Antibody substitutions at the surface of a bacterial 4Fe-4S ferredoxin

The surface covered by the binder, an antibody Fv, comprised a cysteine-rich loop, a short helix and the following loop of a bacterial 4Fe-4S ferredoxin. It presented hydrophobic side chains interspersed with charged ones.

Target sequence: MTKQKPKGTRKKKCIVEINREWCKGCGICIAFCPKGALTGGDDDKACWSPENCICCGACELRCPDMAIEVKQE

Starting Fv: VH: EVKLVESGGGLVQPGGSLTLSCATSGFDLEYSLMYWVRQTPEKRLEWVAYIIGEENEIYYSDAVKGRFTISRDNAKNTLFLQMSRLKSEDTAVYYCARRFGFSSVYWGQGTSVTVSS VL: DVVMTQTPLSLPVSLGDQASISCRSSQSLEKYNRPGLLHWYLQKPGQSPKLLIYKLSKRASGVPDRFSGSGSGTDFTLKISRVEAEDLGVYFCSQLSPDLRSTFGGGTKLEIK

All structures and outcomes described here were predicted by a model, and none came from experiment. Binder residues carry H: (heavy) or L: (light), target residues have no prefix, and numbering is sequential along each chain. Initially, CDR-H3 lay against C55 to G57, E60 and L61, CDR-H2 paired with K35 and R62, and CDR-L1 covered W22, D65 and M66. Each mutant was built on and compared with the incumbent, the best design so far.

1. L:K31R and L:L37G altered CDR-L1, where the lysine grazed P64 and the leucine rested on M66. The mutant ranked far better and became the incumbent. L:R31 hydrogen-bonded to the backbone of L61 and C63 and lay against P64 and M66, while L:G37 made no stable contact. Arginine's ability to bridge backbone carbonyls probably helped, although neither substitution was tested alone.

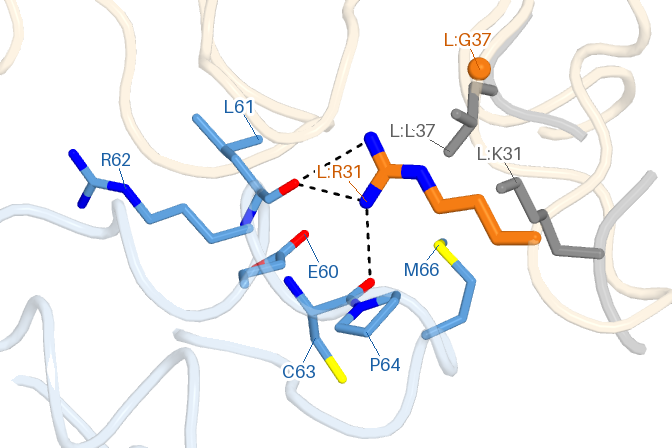
L:K31R and L:L37G beside L61, C63, P64 and M66, with old side chains gray, new ones orange and target residues blue. Only one of the repeated predictions is pictured each time, with dashes for its possible hydrogen bonds; the text counts only contacts that most of the models share.

2. H:F100M and L:L96I replaced a CDR-H3 ring touching C55, C56, G57, V70 and Q72, and a CDR-L3 leucine touching L61. Predicted binding was essentially unchanged, and the incumbent stayed. H:M100 retained C55, V70 and Q72, and L:I96 retained L61, suggesting that similar hydrophobic groups could serve.

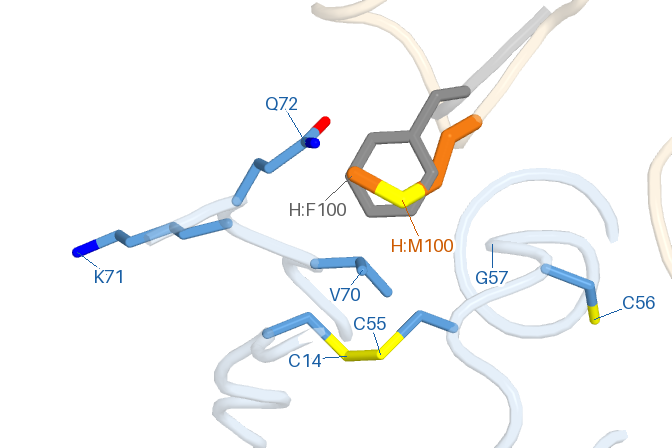
H:F100M near C55, C56, G57, V70 and Q72.

3. H:G101M was combined with L:R34Y. The CDR-H3 glycine had skimmed G57, E60 and L61, while the CDR-L1 arginine had contacted W22 and M66 and hydrogen-bonded to the D65 backbone. This mutant was a far poorer predicted binder. The pose shifted, H:M101 reached V70 and Q72, and L:Y34 kept only M66. Either the lost arginine contacts or the added bulk could have been responsible.

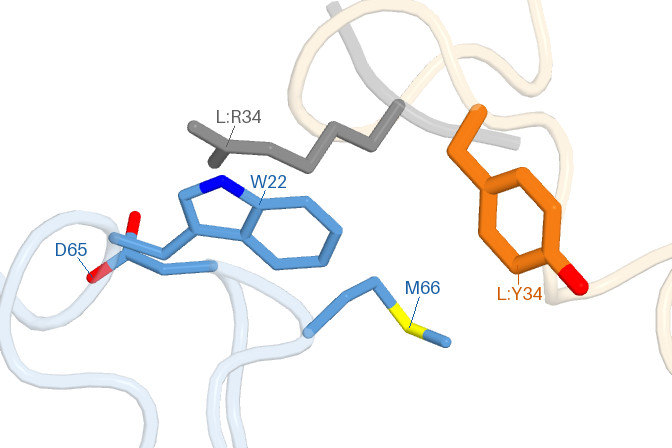
L:R34Y beside W22, D65 and M66.

4. H:F100N and L:R34N put asparagine in place of the ring on the cysteine-rich loop and the arginine on W22, D65 and M66. The mutant ranked worse. L:N34 preserved the arginine's contacts, whereas H:N100 hydrogen-bonded to Q72 and the C55 backbone but left G57 and V70. Polar bonds may have been poor compensation for hydrophobic packing, though the lost charge could also have mattered.

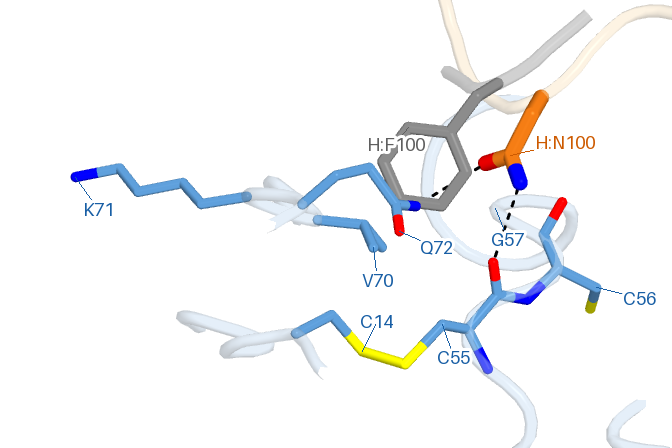
H:F100N near C55, C56, V70 and Q72.

5. H:N56I and L:P98V changed a CDR-H2 asparagine at the fringe of P34 and a CDR-L3 proline against R62. The ranking hardly moved, so neither was kept. H:I56 settled on P34 and L:V98 on R62, while L:R34 traded W22 and D65 for a hydrogen bond to the L61 backbone. Gains and losses may have balanced.

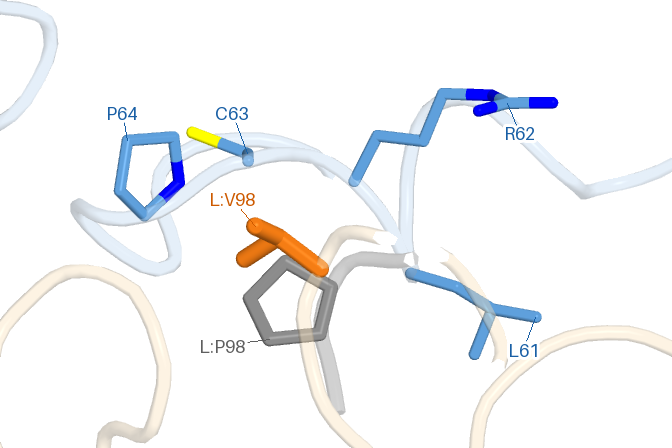
L:P98V beside L61, R62 and P64.

6. H:E54P and L:R31D replaced a CDR-H2 glutamate paired with K35 and the arginine bonded to the L61 and C63 backbone. Predicted binding was sharply reduced. H:P54 met P34, L:D31 only brushed P64, and L:R34 lost W22 and D65. Aspartate cannot donate hydrogen bonds to carbonyls, a plausible cause, although proline might also have strained CDR-H2.

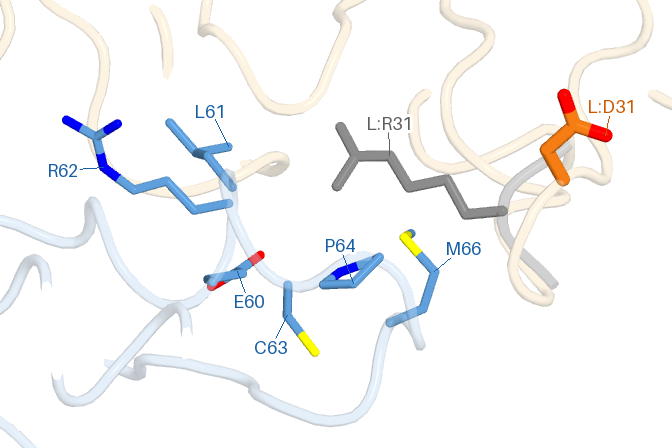
L:R31D near L61, C63, P64 and M66.

7. H:G101K and L:R34G exchanged the glycine near G57, E60 and L61 and the arginine on W22, D65 and M66. The result ranked far worse. H:K101 formed a salt bridge with E60 and a hydrogen bond to the V70 backbone, but L:G34 scarcely reached M66. The missing arginine, or the cost of burying lysine, presumably outweighed these new bonds.

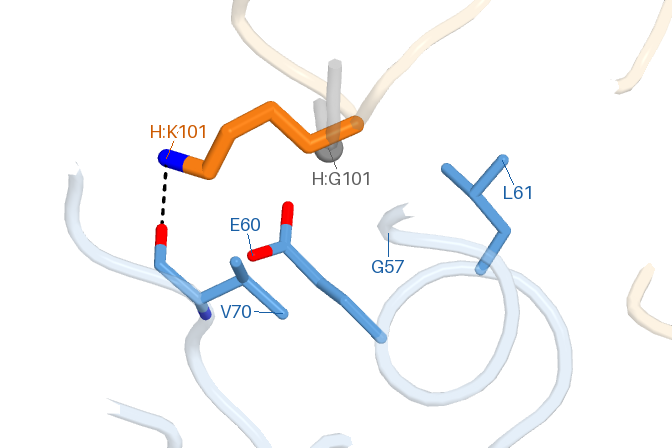
H:G101K among G57, E60, L61 and V70.

8. H:E57Y and L:R31S replaced the CDR-H2 salt-bridge partner of R62 and the arginine spanning L61, C63, P64 and M66. A much poorer predicted binder resulted. H:Y57 lay on P34 instead of pairing with R62, and L:S31 had no lasting contact. Serine was probably too short to reach the backbone, though the lost salt bridge may have contributed.

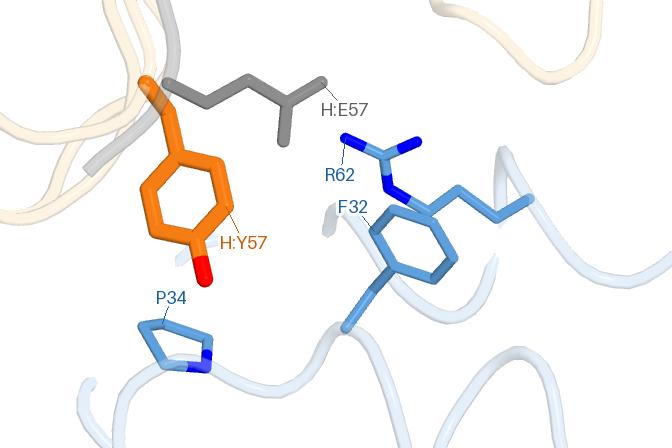
H:E57Y with F32, P34 and R62.

9. H:E54D shortened the acid paired with K35, and L:P98K replaced the proline on R62. Predicted binding stayed about level, leaving the incumbent in place. H:D54 kept the salt bridge, L:K98 touched P64, and H:D28 gained a salt bridge with R10. Both substituted positions appeared tolerant.

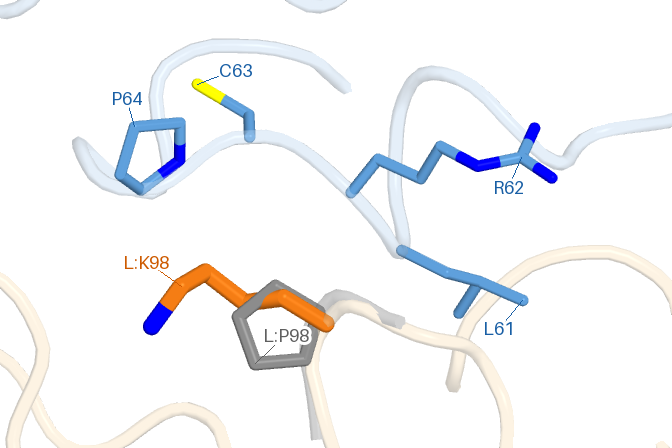
L:P98K beside R62 and P64.

10. H:G101L alone added a side chain where glycine had only skimmed G57, E60 and L61. Predicted binding was improved, and the mutant became the incumbent. H:L101 nestled against G57, E60 and V70, taking over the last from H:F100. H:Y31 gained P34 and K35, and H:E57 gained F32, while the H:E54 salt bridge was lost. Leucine probably filled an underused space. Methionine and lysine here had been accompanied by loss of L:R34, which prevented a clean comparison.

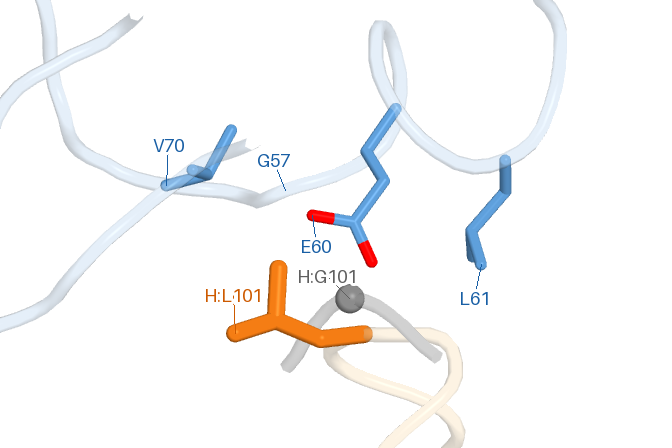
H:G101L among G57, E60, L61 and V70.

11. H:I52N and H:L101I changed a CDR-H2 isoleucine, by then only marginally touching A58 and R62, and the leucine on G57, E60 and V70. The mutant ranked worse. H:N52 made no stable contact, H:I101 missed G57, and H:Y31 left P34 and K35. Branching nearer the backbone may have fitted less well, but its effect was not separated from that of H:I52N.

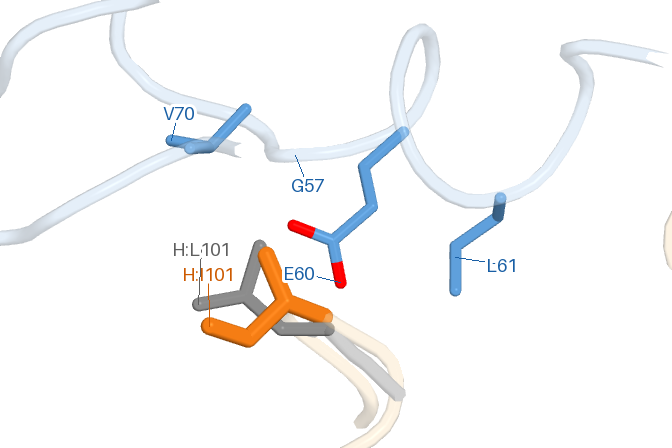
H:L101I near G57, E60 and V70.

12. H:Y31I was paired with L:K55Y. The CDR-H1 tyrosine had covered P34, K35 and I54 and hydrogen-bonded to K35, while the CDR-L2 lysine had leaned on M66. Predicted binding was greatly reduced. H:I31 reached only I54 and C56, L:Y55 stayed on M66, and L:R34 lost its bond to D65. Isoleucine lacked tyrosine's reach and hydroxyl, a likely cost, although the new ring may also have disturbed CDR-L1.

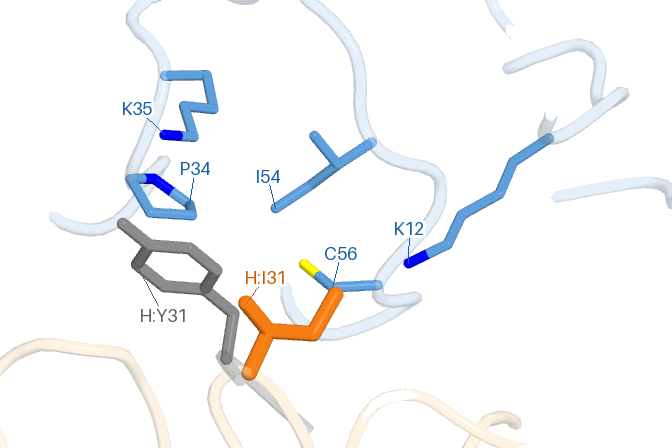
H:Y31I with P34, K35, I54 and C56.

13. H:E55G in CDR-H2 and L:S102V in CDR-L3 involved residues without persistent target contacts. The mutant was a better predicted binder and took over as incumbent. Neither new residue engaged the target, although L:Y32 gained contact with D65. The contacts did not readily explain the result, and an effect on loop conformation remained conjecture.

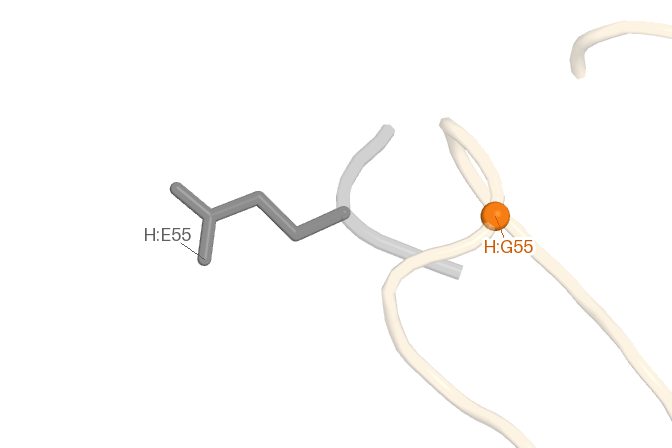
H:E55G, with the old binder laid onto the new pose and no target residue close enough to draw.

14. H:Y31W and H:F100N replaced the tyrosine on P34, K35 and I54 and the phenylalanine on C56, G57 and Q72. This pair ranked far worse. The complex could not be modelled reliably, so no new contacts could be assigned. Enlarging one ring while removing the other may have unsettled packing around the cysteine-rich loop.

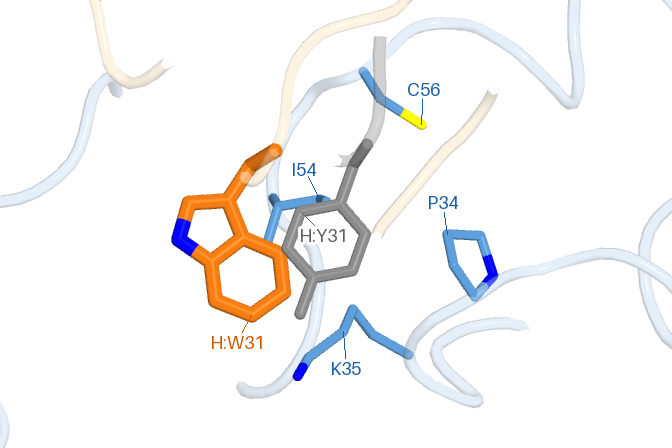
H:Y31W with P34, K35, I54 and C56.

15. L:R34Y and L:P35L altered CDR-L1 neighbors, the arginine on W22, D65 and M66 and a proline grazing M66. The mutant proved a far poorer predicted binder. Neither new residue held a contact, and L:R31 lost P64 and its backbone hydrogen bonds, suggesting that the disturbance had spread along the loop.

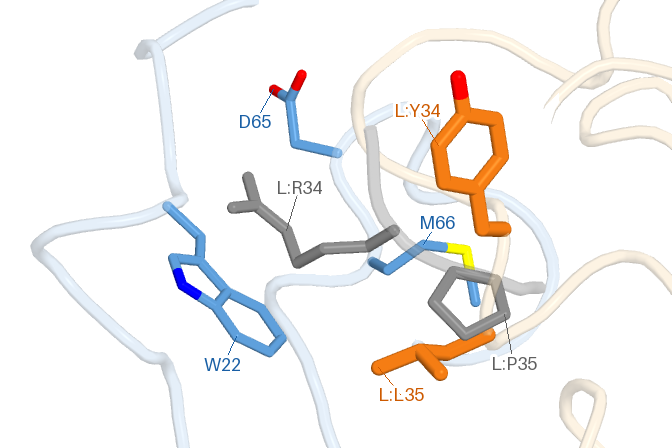
L:R34Y and L:P35L with W22, D65 and M66.

The best design was mutant 13, which carried H:E55G, H:G101L, L:K31R, L:L37G and L:S102V. It ranked far better than the starting Fv, and its interface was predicted with confidence.

Final Fv: VH: EVKLVESGGGLVQPGGSLTLSCATSGFDLEYSLMYWVRQTPEKRLEWVAYIIGEGNEIYYSDAVKGRFTISRDNAKNTLFLQMSRLKSEDTAVYYCARRFLFSSVYWGQGTSVTVSS VL: DVVMTQTPLSLPVSLGDQASISCRSSQSLERYNRPGGLHWYLQKPGQSPKLLIYKLSKRASGVPDRFSGSGSGTDFTLKISRVEAEDLGVYFCSQLSPDLRVTFGGGTKLEIK

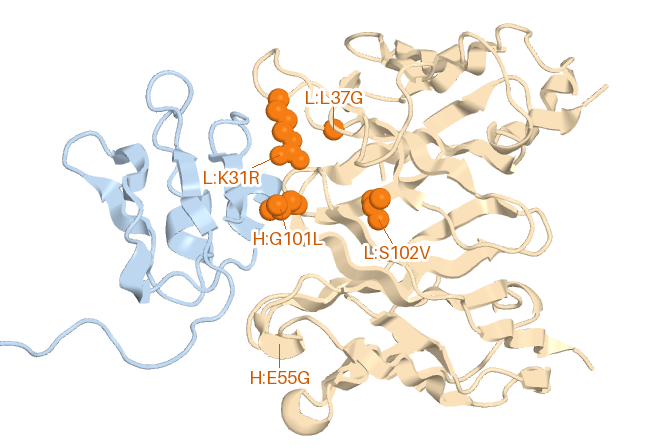
The final complex, with the target pale blue, the binder pale orange and side chains differing from the start as orange spheres.

Taken together, the predictions favored long hydrogen-bond donors facing the target's exposed backbone, with L:R31 at L61 and C63 and L:R34 at D65, both also resting on M66. In CDR-H3 they favored hydrophobic side chains: leucine at H:101 against G57, E60 and V70, and phenylalanine or methionine at H:100 on the cysteine-rich loop. Tyrosine at H:31 suited P34, K35 and I54, and an acid at H:57 complemented R62. H:R99, H:F102 and L:L100 surrounded L61 but were never varied, while H:54, H:56, L:96 and L:98 accepted some change.

The predictions argued against replacing either CDR-L1 arginine or H:Y31, and against a small polar residue at H:100, although each warning rested on paired substitutions. New salt bridges or hydrogen bonds did not rescue mutants that gave up these features.